# Design review: an antibody Fv against mL67

The starting design is an antibody Fv that sits against a largely helical face of the large ribosomal subunit protein mL67 (mhr1) from Schizosaccharomyces pombe. All structures and binding effects here are computed, not measured, and may be mistaken.

Target: MLEKNKYLYIFRHIQTNQVLLSQGNVLKKTALFQLPYPLQKPVAPNGMRPAKLRKDHWVPLLKVEFPNESMFQSVFMQLLNYRKYRSVQPLTSDLLKLPIPVRRRKIMRQEVPNTIADLADILNKEKFPENSVRLQLSDKSDSEYADWPPSVQIDSEEIKLSRGFREKTTVDEAR

Starting design: VH: QVTLKESGPTLVKPTQTLTLTCTFSGFSLSTWGVGVAWIRQPPGKALEWLAHIDWDDDKRYYPALKNRLTITKDTSKNQVVLTMTNMDPVDTATYYCARIRYYDSSGYFDYWGQGTLVTVSS VL: EIVLTQSPDFQSVTPKEKVTITCRASQSIGSYIHWYQQKPDQYPKLLIKYASQSFSGVPSRFSGSGSGTDFTLTINSLEAEDAATYYCQQYDSLPLTFGQGTKVEIK

Structure prediction before any mutation:
């Protein structure tokens, strides 16, 4: 039935490195509205929106377990606000010198490190209890994009999700 | 743990070429999104960026000095080398190497070496 | 080239009091400003990146704010170990530039 959601799921596109934030371990088509530069062919005149969610193109980047739903909602909304804040910043002069296709690709490649840095900055400012937030990454070296507060426990086990449909948790393995 | 350390001569005569080596550990320049920079500080004065080299071999130089500067890397040795030609007494400064990282395309220096004082005099 | 002008050049402050350091850019640079602390005879250490994001291990009494041309570093309650010179640095445009520095002393 309805469970209180206390999990944040973040997905990465396998080719572009764009990022999608999700409240569930399965991406919904509406998540594509988060993309400023949609993955589309020049078939649709409606602009930047992709035609369809290709679930096989999106892989887990990280998962965060919060102590409760309230903390999850606060962090989730702040992450969305951080992304919006960056989207309205003027581009650096280095980016403006690049041809538009190169510039867009370079901006998209920054989404993974920027999102991880955003999460860490939010968690550093929230002052959660020590070890109260569990972070699990698909690639543990991605934790190097940020400096984590004592509230964060980085799981030694990497995410073993295929397309994000199924995950094996320690609760399910509870012995 | 990330560490950087500068090495090279501490005394250089005018017109000579300075070669400084930055040896670092705790990260690799084969990793996306990092670089190594050289910054100097004349005694009692502000910090001055000289050059940096990124993981993808992109190189940037302070424009007024670019004809005197060359920055290179050896990823297998975790080293970055700065060469500065035609040294002058005004170039006397503490020379730092630092790791450059990026957020929203803006670079900042999160880890620094201890610095090495280079004196240029006859 | 973007000039960063810090104010004041120097301040002597009683312990536990608030310190405010400003950095003004010669043109708009968004949030592309970073702050460093340099104690005497030491290398600089990163405090704040991207105007307001704290670096790891930086005490919570340090905070940054601002966008565009006017930026502020604040030390809420000055501690003895905070006596240092503070620098702002921009990377909106090359060349990368630093402010002239603000020296903070304990009164």

Numbering is sequential along each chain. Heavy-chain Tyr103, in CDR-H3, hydrogen-bonds to target Arg86 and Asp118 and lies against target Asn114 and Ala117. Heavy-chain Trp32 covers target Arg109, Gln110 and Pro113, while heavy-chain Arg101 bonds to the backbone of target Glu144 and Tyr145. The light chain mainly follows the target from Tyr85 to Ser93.

Each mutant is built from and compared with the template, the best design so far.

## 1. Heavy-chain Tyr103 to Gln, light-chain Gln53 to His

Summed up briefly, the prediction for this pair is far worse. The mutant cannot be placed reliably on the target, so its contacts are unknown. Losing the tyrosine's ring and hydrogen bonds is a plausible cause, though neither change is isolated.

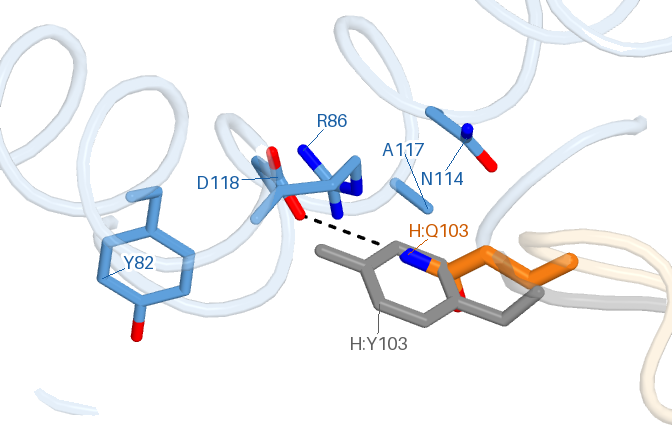
Heavy-chain Tyr103 to Gln, with the old side chain gray, the new one orange, and target residues including Arg86 and Asp118 blue. Throughout, dashed lines are the polar contacts of just the one model drawn; the text follows the consensus of the predictions, so the two can differ.

## 2. Heavy-chain Trp32 to Tyr and Ser106 to Gly

These changes yield a binder predicted to grip about as firmly as the template, which stays. The smaller ring keeps only target Pro113, and the glycine grazes target Thr92. The binder shifts, and a new salt bridge from heavy-chain Asp56 to target Arg109 may offset lost hydrogen bonds.

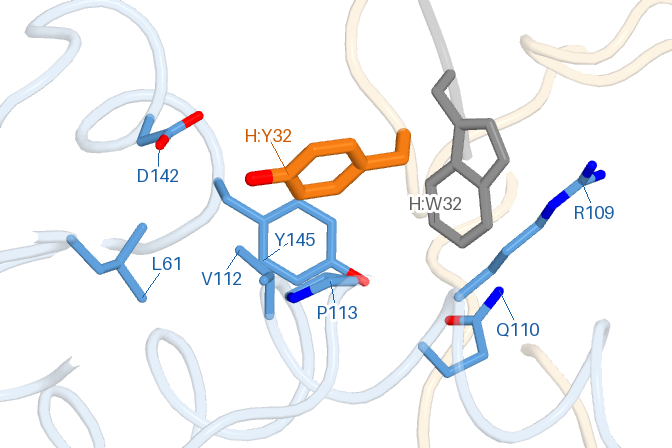
Heavy-chain Trp32 to Tyr near target Arg109, Gln110 and Pro113.

## 3. Heavy-chain Trp32 to Tyr and Asp104 to Glu

With this pair, predicted binding is up, and the mutant becomes the template. The tyrosine trades target Gln110 for Tyr145. Glutamate, one carbon longer than aspartate, adds a salt bridge to target Arg86 and a side-chain hydrogen bond to target Asn114. Either change could be responsible.

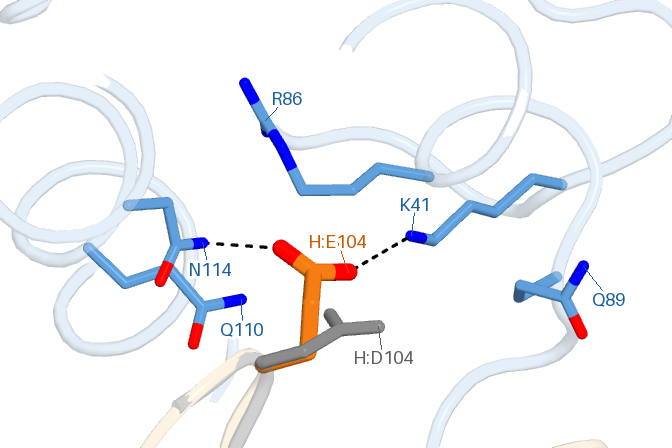
Heavy-chain Asp104 to Glu near target Arg86 and Asn114.

## 4. Heavy-chain Tyr103 to Trp and Glu104 to Asp

The computed verdict on these changes is far worse. Tryptophan still bonds to target Asp118 but loses the hydrogen bond to target Arg86 and the fit against Asn114 and Ala117. Aspartate gives up the salt bridge. The bulkier ring probably suits this site poorly, although the two effects are mixed.

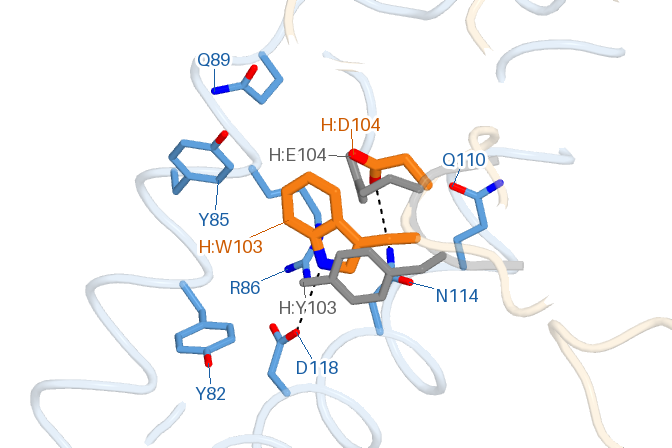
Heavy-chain Tyr103 to Trp and Glu104 to Asp near target Tyr85, Arg86 and Asp118.

## 5. Heavy-chain Tyr32 to Phe and Glu104 to Asp

This pair yields a binder expected to grip more firmly, and it becomes the template. Phenylalanine keeps target Arg109, Pro113 and Tyr145, while aspartate loses the salt bridge, so these contacts do not explain the gain. However, the template now differs from the start only by heavy-chain Phe32, which isolates its advantage over tryptophan.

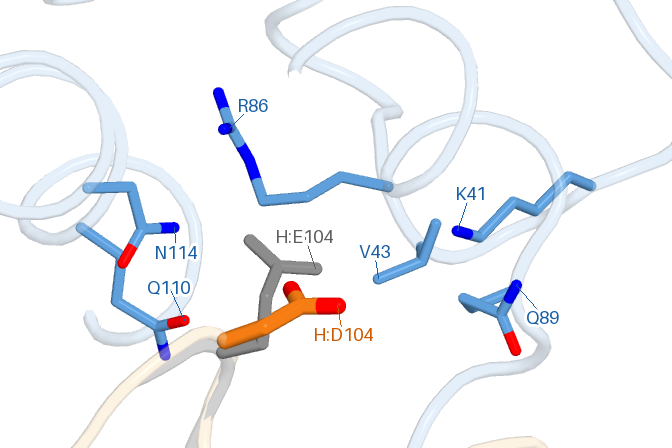
Heavy-chain Glu104 to Asp near target Arg86 and Asn114.

## 6. Heavy-chain Thr31 to Lys and Phe32 to Tyr, light-chain Gln53 to Lys

With these three changes, modelled binding falls sharply. The binder moves: heavy-chain Lys31 bridges to target Asp139 and Asp142, replacing threonine's hydrogen bond to target Glu144, and the tyrosine also bonds to target Asp142. Light-chain Lys53 finds no lasting partner. The new polar contacts may draw the binder out of a better position.

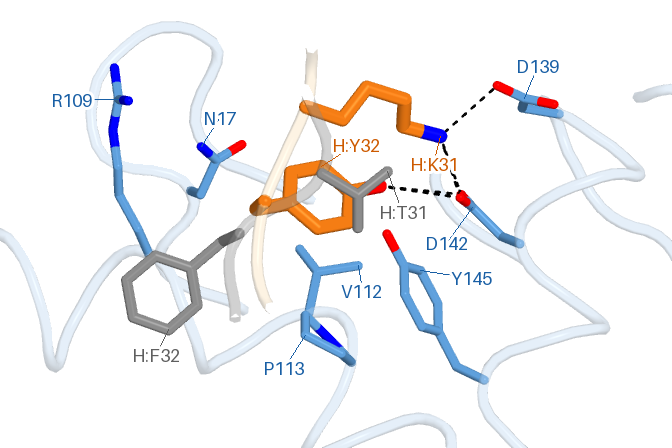
Heavy-chain Phe32 to Tyr and Thr31 to Lys near target Asp139, Asp142 and Tyr145, with the old binder overlaid on the new pose.

## 7. Heavy-chain Thr31 to Arg

In a word, the prediction for arginine is worse. It forms salt bridges with target Asp142 and Glu144, but heavy-chain Arg101 loses its bond to the target Glu144 backbone, and heavy-chain Tyr103 no longer rests on target Arg86. Matching the acidic patch apparently fails to repay those losses.

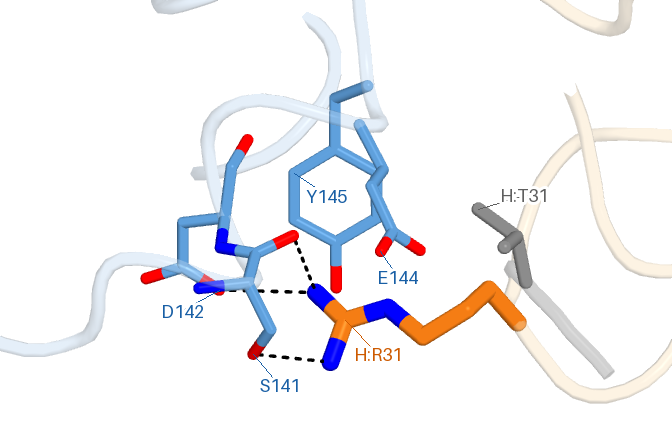
Heavy-chain Thr31 to Arg near target Ser141, Asp142 and Glu144.

## 8. Heavy-chain Phe32 to Tyr and Tyr103 to Phe

These changes give a binder predicted to hold far less firmly than the template. No dependable placement emerges. Since heavy-chain Tyr32 is tolerated in mutants 2 and 3, suspicion falls on removing the hydroxyl at 103, which bonds to target Arg86 and Asp118.

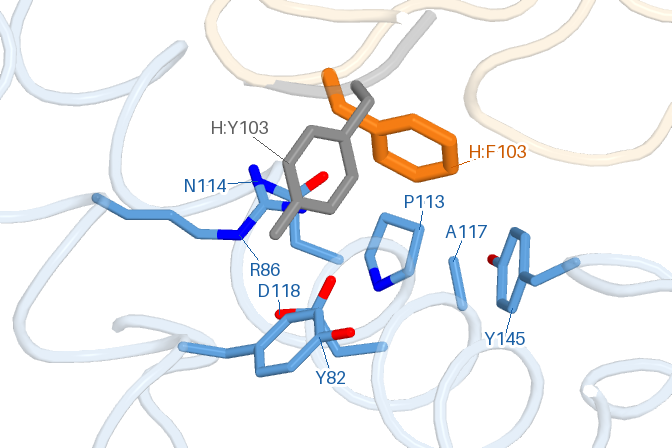
Heavy-chain Tyr103 to Phe near target Arg86, Asn114 and Asp118.

## 9. Heavy-chain Thr31 to Lys and Asp54 to Tyr, light-chain Ser31 to Tyr

With this trio, predicted binding is slightly up, and all three changes enter the template. Light-chain Tyr31 lies against target Tyr85 and Gln89, giving up serine's hydrogen bonds. Heavy-chain Lys31 rests against target Glu144, and heavy-chain Tyr54 has no consistent contact. Heavy-chain Arg101 also gains a salt bridge to target Asp147. No single change can take the credit.

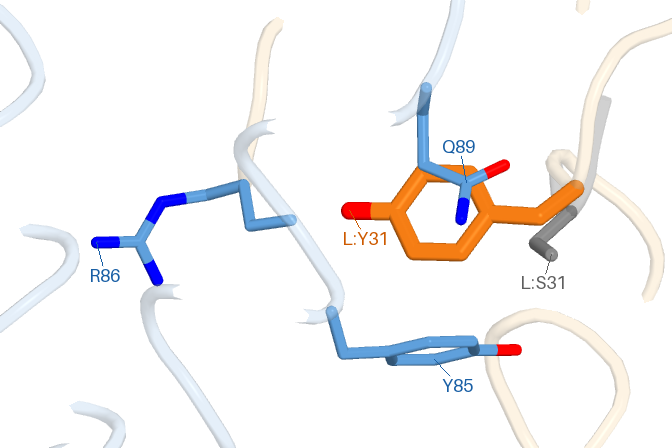
Light-chain Ser31 to Tyr near target Tyr85, Arg86 and Gln89.

## 10. Light-chain Asp92 to Ser

In a word, the modelled effect of serine is neutral, so aspartate stays. Serine keeps the backbone-to-backbone hydrogen bond with target Ser93 but drops the other contacts along target Thr92 to Asp94. The main chain may matter most here, though contacts gained elsewhere could be compensating.

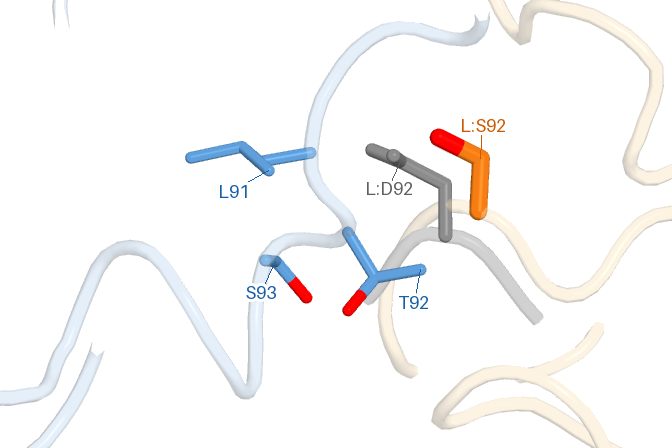
Light-chain Asp92 to Ser near target Leu91, Thr92 and Ser93.

## 11. Heavy-chain Phe32 to Tyr and Ser106 to Glu, light-chain Gln53 to Arg

This combination yields a binder expected to grip far less firmly. Light-chain Arg53 leaves target Tyr85 for salt bridges with target Asp118 and Asp121, but also nears the target's positive Arg86 and Lys125. The glutamate has no stable partner. The binder shifts, and heavy-chain Arg99 and Arg101 both lose target Asp147, a likely cost.

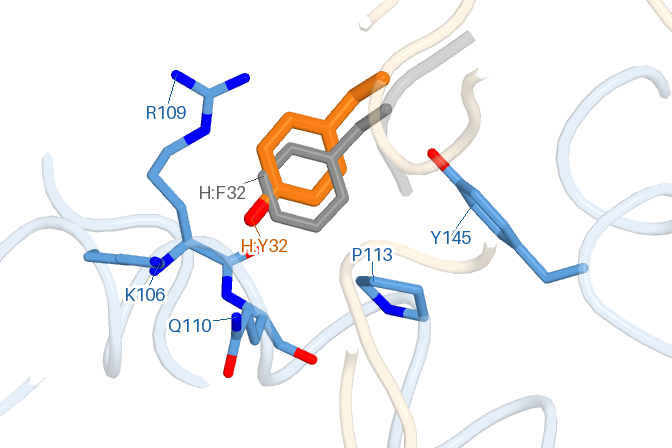
Heavy-chain Phe32 to Tyr near target Arg109, Pro113 and Tyr145, with the old binder overlaid on the new pose.

## 12. Heavy-chain Phe32 to Tyr and Tyr54 to Asp, light-chain Tyr31 to Ser

With these changes, computed binding is far below the template's. The serine loses target Tyr85 and Gln89, while heavy-chain position 54 still makes no regular contact. Much as in mutant 6, the binder moves, heavy-chain Tyr32 bonds through its backbone to target Tyr145, and heavy-chain Lys31 pairs with target Asp139 and Asp142. Both bridges to target Asp147 break, which may contribute.

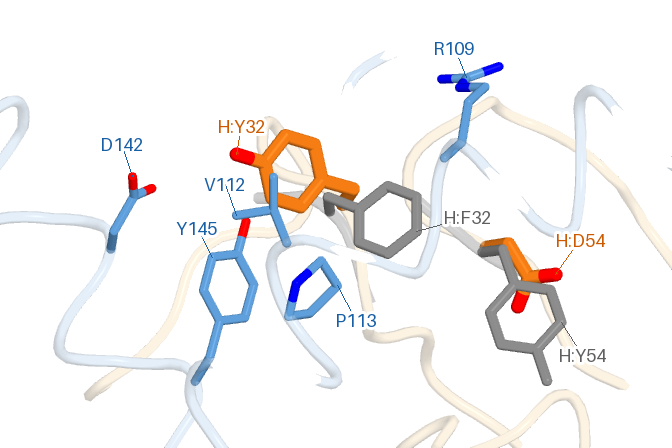
Heavy-chain Phe32 to Tyr and Tyr54 to Asp with target Val112, Pro113 and Tyr145, the old binder overlaid on the new pose.

## 13. Heavy-chain Phe32 to Tyr and Tyr108 to Trp, light-chain Gln53 to Arg

In short, the prediction for this set is slightly worse. Heavy-chain Tyr32 keeps phenylalanine's contacts, and neither ring at heavy-chain 108 steadily touches the target. The arginine bridges to target Asp118, but light-chain Tyr50 and Ser52 lose hydrogen bonds to target Tyr85, perhaps outweighing that gain.

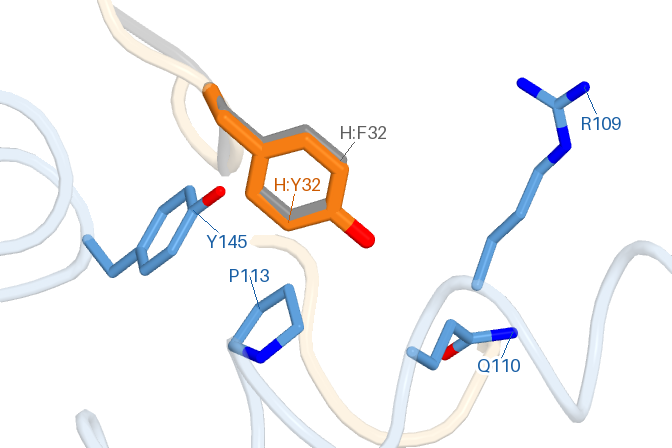
Heavy-chain Phe32 to Tyr near target Pro113 and Tyr145.

## 14. Heavy-chain Phe32 to Tyr, light-chain Gln53 to Arg

This pair yields a binder predicted to grip about as firmly as the template, which stays. The ring's contacts are unchanged, and arginine's attraction to target Asp118 may be cancelled by nearby target Arg86. By comparison, heavy-chain Glu106 appears responsible for the large loss in mutant 11, and heavy-chain Trp108 for the slight one in mutant 13, presumably indirectly.

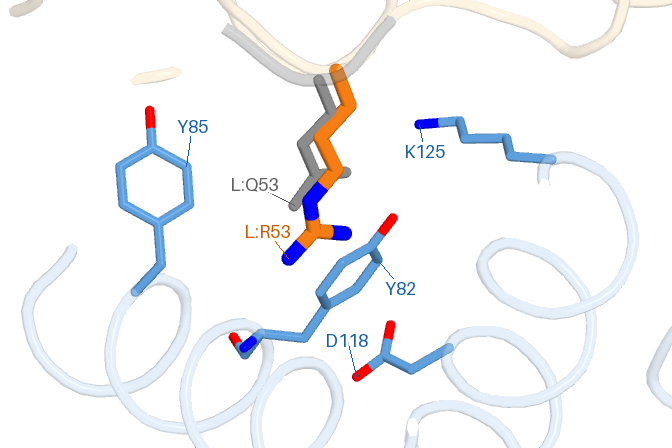
Light-chain Gln53 to Arg near target Tyr82, Tyr85 and Asp118.

## What this target wants

The best design is mutant 9, predicted to bind far better than the start. It carries heavy-chain Thr31 to Lys, Trp32 to Phe and Asp54 to Tyr, plus light-chain Ser31 to Tyr.

Final design: VH: QVTLKESGPTLVKPTQTLTLTCTFSGFSLSKFGVGVAWIRQPPGKALEWLAHIYWDDDKRYYPALKNRLTITKDTSKNQVVLTMTNMDPVDTATYYCARIRYYDSSGYFDYWGQGTLVTVSS VL: EIVLTQSPDFQSVTPKEKVTITCRASQSIGYYIHWYQQKPDQYPKLLIKYASQSFSGVPSRFSGSGSGTDFTLTINSLEAEDAATYYCQQYDSLPLTFGQGTKVEIK

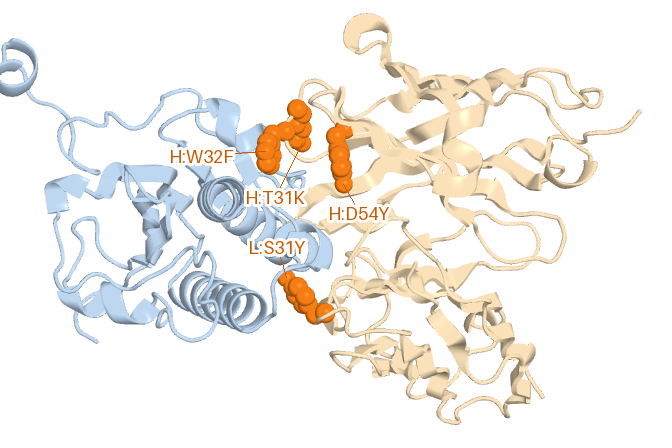
The final complex, with the target pale blue, the binder pale orange, and side chains that differ from the start as orange spheres.

Above all, the predictions favor tyrosine at heavy-chain 103, with its ring against target Asn114 and Ala117 and its hydroxyl reaching target Arg86 and Asp118. Every mutant replacing it fares far worse, though each carries a second change. At heavy-chain 32 they favor phenylalanine against target Pro113 and Tyr145, with tyrosine tolerated in some combinations.

The favored interface also pairs heavy-chain Arg99 and Arg101 with target Asp147, sets light-chain Tyr31 and Tyr32 along target Tyr85 to Thr92, and bonds the backbone of light-chain 92 to target Ser93. The predictions argue against arginine at heavy-chain 31 and, in the combination tried, glutamate at heavy-chain 106. Added salt bridges bring no reliable gain, particularly when they displace existing CDR-H3 contacts.